# Tuning a nanobody against a tRNA adenosine deaminase

The target is the tRNA-specific adenosine deaminase of Lactobacillales, an enzyme that converts adenosine to inosine in tRNA.

Target sequence: MVQFTAAEKEQYMREALFEAQSAAQIGEVPIGAVVVRQGEIIGRGHNIREHTQDATTHAEILAIQEACLNLKSWRLEDAALFVTLEPCPMCSGAIINSRIAAVYYGATDPKAGTAGTFMNLLTDTRFNHQATVESGVLADQAQAQLRKFFRGIRAQRKAAKQATREKLAKDDVKD

The site is a patch of helices, strands and connecting loops that mixes hydrophobic, polar and charged side chains. The binder is a nanobody, numbered sequentially along its chain.

Starting nanobody: QVQLQESGGGLVQAGGSLRLSCAASGNISSIFSMGWYRQAPGKEREFVAAIYIDGIIVYADSVKGRFTISRDNAKNTVYLQMNSLKPEDTAVYYCASSSFRYWGQGTQVTVSS

Structures and outcomes here are computed rather than measured, with each mutation's effect inferred from the predicted interface. Every round modifies the running best and is compared with it. Mutations always refer to the binder.

## Round 1: V58T

Q: V58, in CDR2, rests against the target's H51. Does V58T send predicted binding up, down or leave it flat?

A: Down. The variant has no reliable placement on the target, so its contacts cannot explain the drop. Threonine is shaped like valine but more polar, which this starting interface may tolerate poorly. The starting design stays the running best.

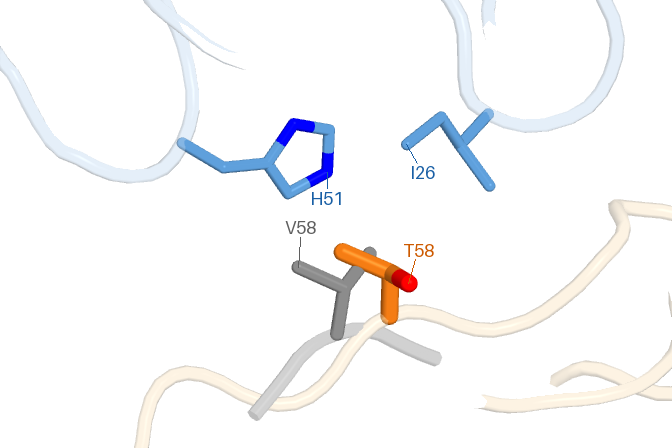
V58T near the target's I26 and H51, with the old side chain gray, the new one orange and target residues blue. Here and below, any dashes link polar atoms that lie close in one sampled model; a bond that most other predictions lack is treated as absent in the text.

## Round 2: S99D

Q: S99, in CDR3, makes no consistent contact with the target. Is S99D likely to hurt the interaction?

A: No, the predicted interaction stays about the same. The variant's placement is uncertain, so there is no dependable picture of what the added negative charge does. The mutation is not kept.

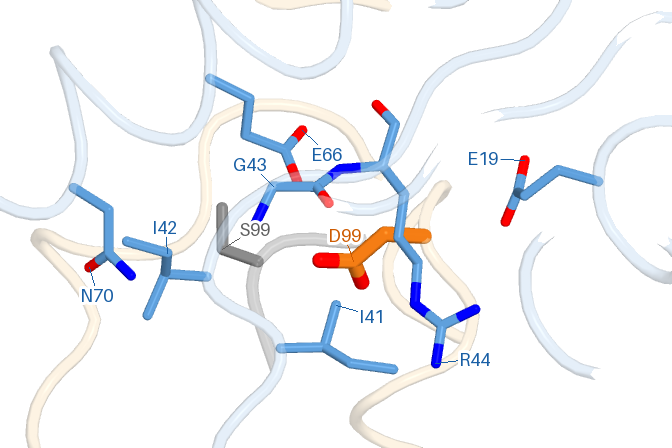
S99D laid onto the earlier design's pose, with target residues including R44, E66 and N70.

## Round 3: S29G+S33K+Y59D

Q: S29 and S33 in CDR1 and Y59 in CDR2 all lack steady target contacts. Would swapping in S29G+S33K+Y59D be an upgrade?

A: Yes, a large predicted upgrade, and this becomes the running best. The binder shifts position. K33 hydrogen-bonds to the target's H46, D59 grazes its I26 and H51, and G29 makes no steady contact.

Elsewhere, the binder's F32 gains the target's L62 and Q65 while leaving N70. The binder's Y52 loses its hydrogen bond to H46, and its I53 loses its packing against L69. Lysine's longer reach is a plausible contributor, but this round cannot divide the credit among the mutations.

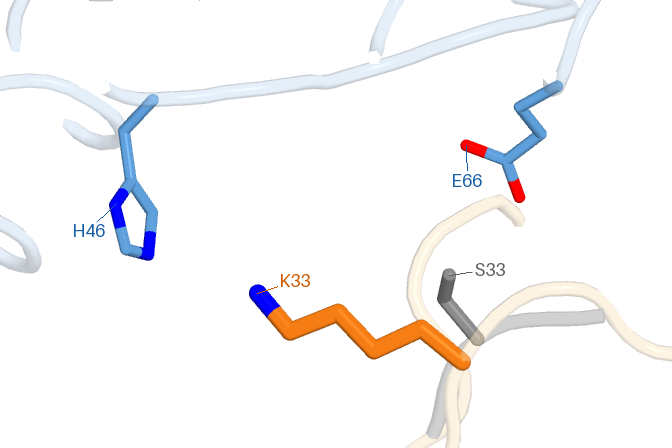
S33K with the target's H46 and E66.

## Round 4: V58T

Q: The binder's V58 now lies against the target's I26, I48 and H51. Is V58T beneficial, detrimental or neutral here?

A: Neutral, by prediction. T58 keeps I26 and H51 but loses I48. Its similar branched shape seems to fill the space adequately in this pose. The running best keeps valine.

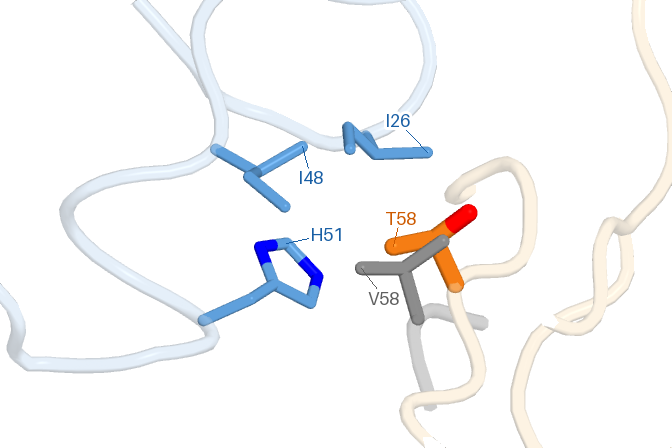
V58T with the target's I26, I48 and H51.

## Round 5: D59N

Q: The binder's D59 only brushes the target's I26 and H51. Would you expect D59N to help the binder engage?

A: No, modelled engagement seems unaffected. N59 makes the same glancing contacts. Asparagine is about aspartate's size but uncharged, so the negative charge is probably not what matters here. D59 stays.

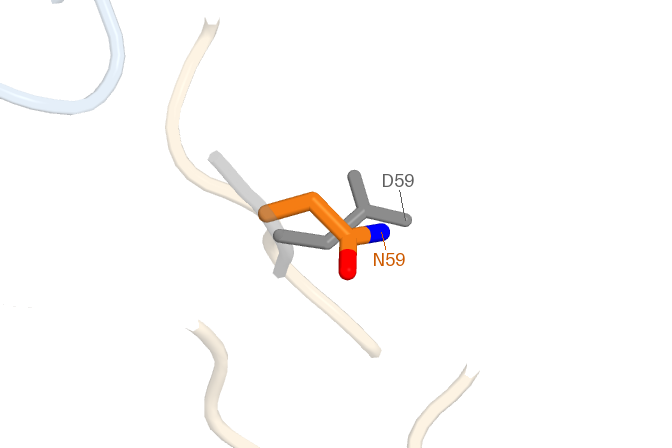
D59N, with no target residue close enough to be drawn.

## Round 6: Y52L

Q: Y52, in CDR2, leans on the target's I48. After Y52L, does predicted binding go down?

A: Yes, it goes down sharply, and the binder no longer settles into a trustworthy pose. Leucine is hydrophobic but shorter and not flat, which suggests that this spot needs the reach or broad face of tyrosine's ring. Y52 is retained.

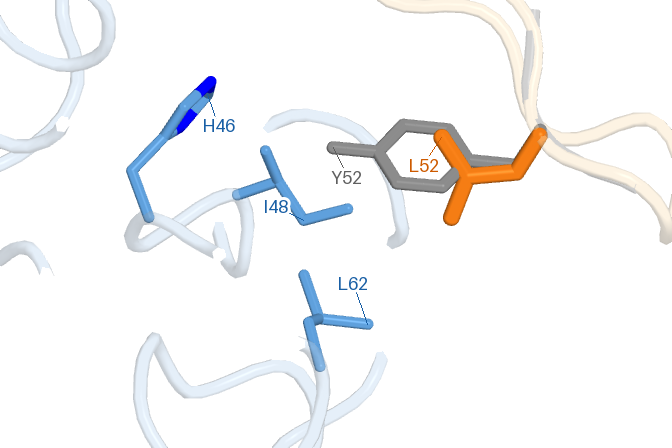
Y52L with the target's H46, I48 and L62.

## Round 7: I56D

Q: I56, in CDR2, sits against the target's T52. Is predicted binding up, down or flat with I56D?

A: Down. D56 still touches T52, so the contact survives with different chemistry. Aspartate offers less nonpolar surface, and partly shielding its charge from water probably carries a cost. The running best keeps isoleucine.

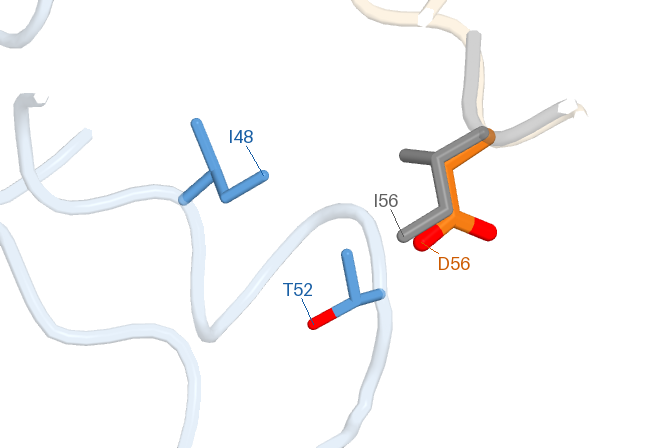
I56D with the target's I48 and T52.

## Round 8: F32Y

Q: F32, in CDR1, covers the target's L62, Q65, E66 and L69 along one helix. Is F32Y likely to hurt the interaction?

A: Yes, it is predicted to hurt. Y32 gains a hydrogen bond to Q65 and still meets Q65, E66 and L69, though not L62. The extra hydroxyl may fit awkwardly on this partly hydrophobic surface, costing more than the new bond repays. F32 stays.

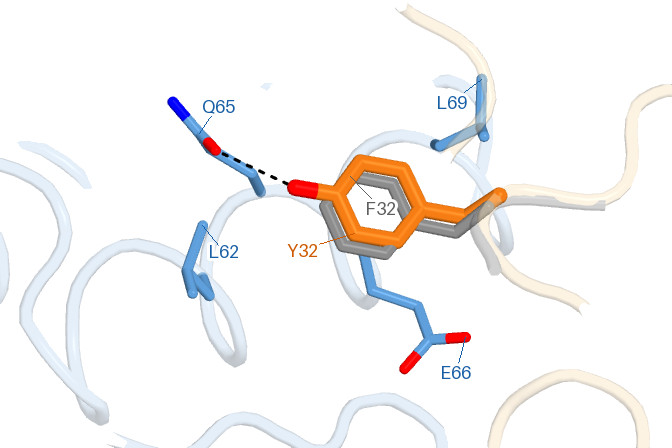
F32Y with the target's L62, Q65, E66 and L69.

## Round 9: Y52D+V58T+R101S

Q: The binder's Y52 touches the target's I48, and its V58 touches I26, I48 and H51. R101, in CDR3, forms a salt bridge with the target's E15 and lies against the like-charged R44. Would Y52D+V58T+R101S be an upgrade?

A: No, it is a large predicted downgrade, with no dependable pose, and the set is discarded. V58T alone was neutral on this same design, so suspicion falls on the other mutations. Y52D removes the ring that leucine failed to replace, and R101S removes a salt bridge. Their separate effects are unknown.

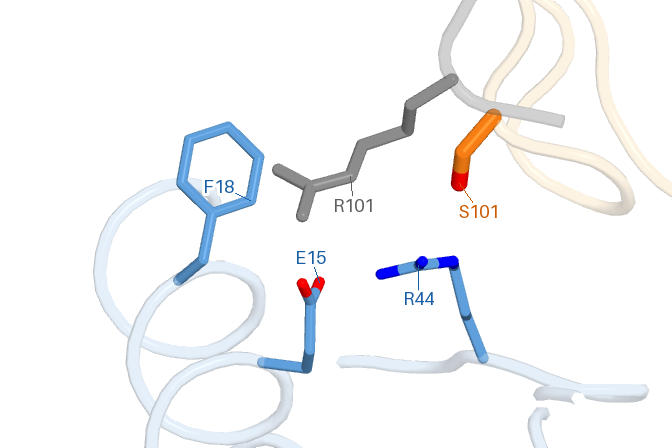
R101S laid onto the earlier design's pose, with the target's E15, F18 and R44.

## Round 10: G29S

Q: G29, in CDR1, has no steady contact with the target. Which label fits G29S: beneficial, detrimental or neutral?

A: Beneficial in the prediction, and it becomes the running best. The restored serine makes no steady contact either, but contacts appear elsewhere. The binder's F47 meets the target's S22, its D61 forms a backbone-to-backbone hydrogen bond with Q25, and its S99 gains a backbone hydrogen bond with E66.

Serine is less flexible than glycine and may steady the loop, though that is an inference. The result also suggests that S29G was not the source of round 3's gain.

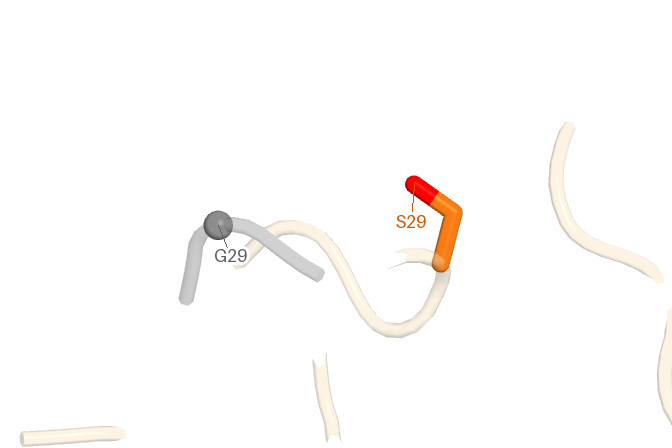
G29S with the old binder laid onto the new pose and no target residue close enough to be drawn.

## Round 11: K33R

Q: The binder's K33 hydrogen-bonds to the target's H46. Would you expect K33R to help engagement?

A: Yes, it is predicted to help, and it is carried forward. R33 keeps the bond to H46 and adds a salt bridge with the target's E19. Arginine's broad, positively charged tip has several hydrogen-bond donors, which probably lets it serve both partners at once.

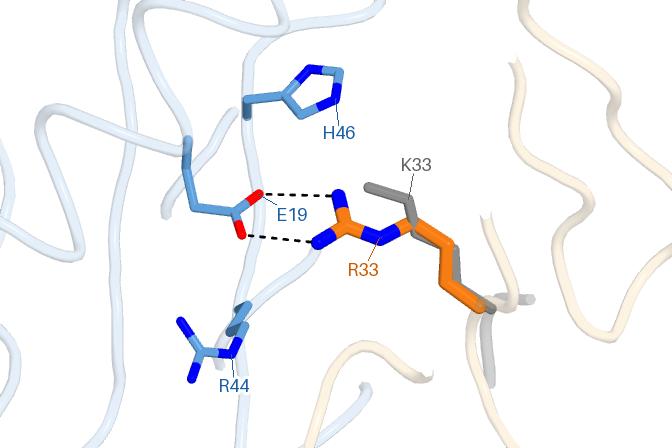
K33R with the target's E19, R44 and H46.

## Round 12: S99R

Q: The binder's S99 now hydrogen-bonds to the target's E66 and N70, and also has a backbone hydrogen bond with E66. Does predicted binding fall after S99R?

A: No, it stays about level. R99 keeps the backbone bond and rests against N70, but loses the other hydrogen bonds and forms no salt bridge with E66. The new packing may offset the loss, or the side chain may matter little here. The running best keeps serine.

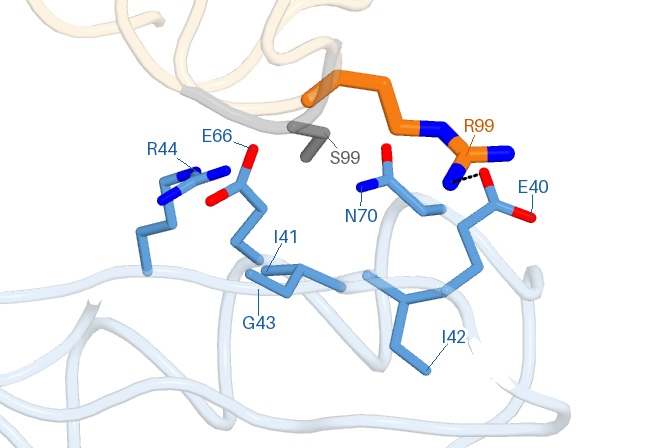
S99R with target residues including R44, E66 and N70.

## Round 13: V58T

Q: In the current running best, V58 contacts the target's I26 and H51. Up, down or flat: what does V58T do to predicted binding?

A: Up, and T58 joins the running best. It touches the same residues, so the contacts do not explain the gain. This mutation was unfavorable in round 1 and neutral in round 4, which suggests that its effect depends on the rest of the binder and how it sits.

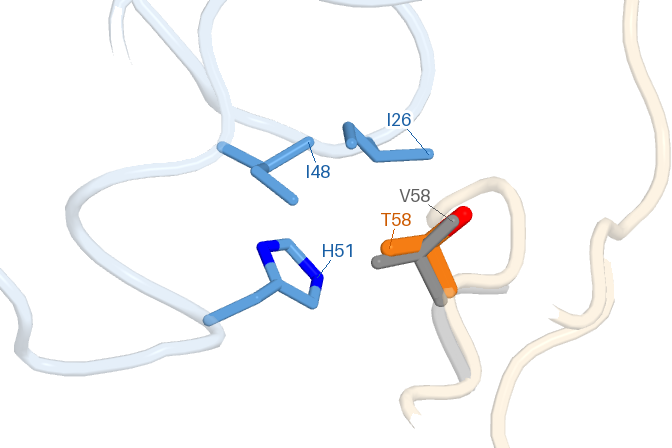
V58T beside the target's I26, I48 and H51.

## Round 14: F32Y+I53L+S99H

Q: The binder's F32 covers the target's L62, Q65, E66 and L69. I53, in CDR2, just grazes L69, and S99 hydrogen-bonds to E66 and N70. Is F32Y+I53L+S99H likely to hurt the interaction?

A: Yes, the predicted harm is large, and none of these mutations is kept. Y32 lies against L62, E66 and L69 and hydrogen-bonds to Q65. L53 still grazes L69. H99 keeps the backbone bond with E66 but loses the other, while touching and hydrogen-bonding to N70.

These modest changes do little to explain so large a drop. F32Y is a suspect because it was unfavorable alone, but the other mutations may contribute.

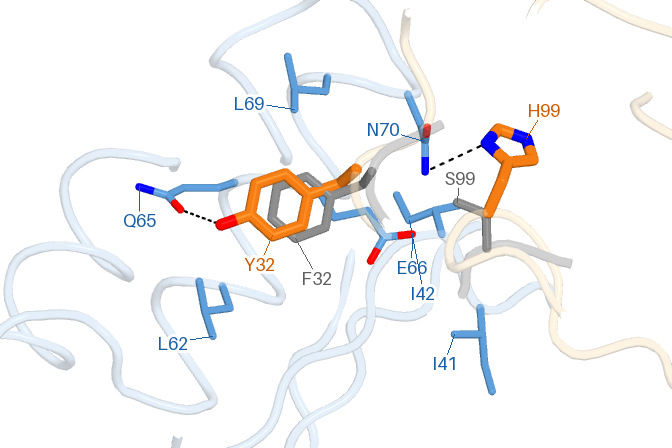
F32Y and S99H with target residues including L62, Q65, E66, L69 and N70.

## Round 15: R33S

Q: The binder's R33 forms a salt bridge with the target's E19 and a hydrogen bond with H46. Suppose R33S goes in: is that an upgrade?

A: No, it is a steep predicted downgrade that leaves the binder without a reliable pose. Serine is uncharged and probably too short to reach either partner. This single change supports position 33 as an anchor and suggests that S33K contributed to round 3's gain. R33 stays.

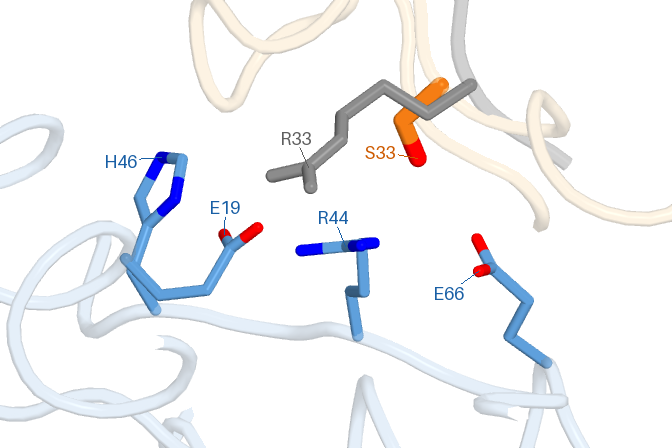
R33S with the target's E19, R44, H46 and E66.

## The overall best design

The best design comes from round 13 and differs from the start by S33R+V58T+Y59D. Its modelled interface is confident, and its predicted binding is far better than the starting design's.

Final nanobody: QVQLQESGGGLVQAGGSLRLSCAASGNISSIFRMGWYRQAPGKEREFVAAIYIDGIITDADSVKGRFTISRDNAKNTVYLQMNSLKPEDTAVYYCASSSFRYWGQGTQVTVSS

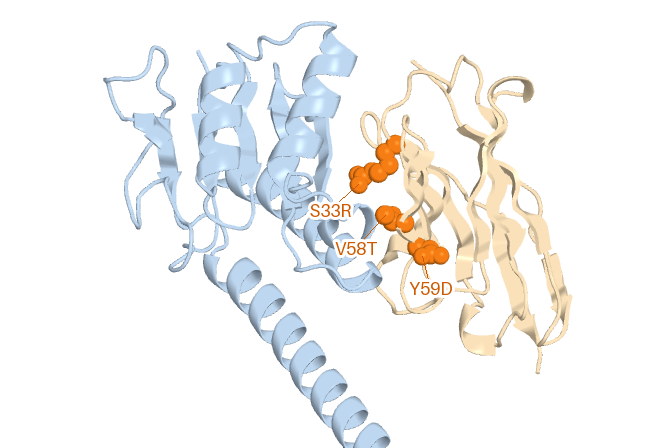
The final complex, with the target pale blue, the binder pale orange and side chains that differ from the start as orange spheres.

## What this target wants from a binder

The predictions favor a long, positively charged side chain at binder position 33, with arginine best among those tried because it appears to link the target's E19 and H46. They also favor phenylalanine at 32 against the helix bearing L62 and L69, tyrosine at 52 against I48, and hydrophobic isoleucine at 56 against T52.

At binder position 58, a small branched residue fits against the target's I26 and H51, with threonine preferred only in the later design. Position 59 accepts aspartate or asparagine, position 99 accepts serine or arginine, and serine is favored over glycine at 29.

Other contacts support the modelled interface without having been tested individually. The binder's Y37, R101 and W103 gather around the target's F18, and R101 also pairs with E19. Its F47, A60 and D61 meet the stretch from S22 to I26, while S98 hydrogen-bonds to R44 and E66.

The predictions argue against shortening position 33 to serine, removing the ring at 52, putting aspartate at 56 or adding a hydroxyl to the ring at 32, even when that hydroxyl makes a new hydrogen bond.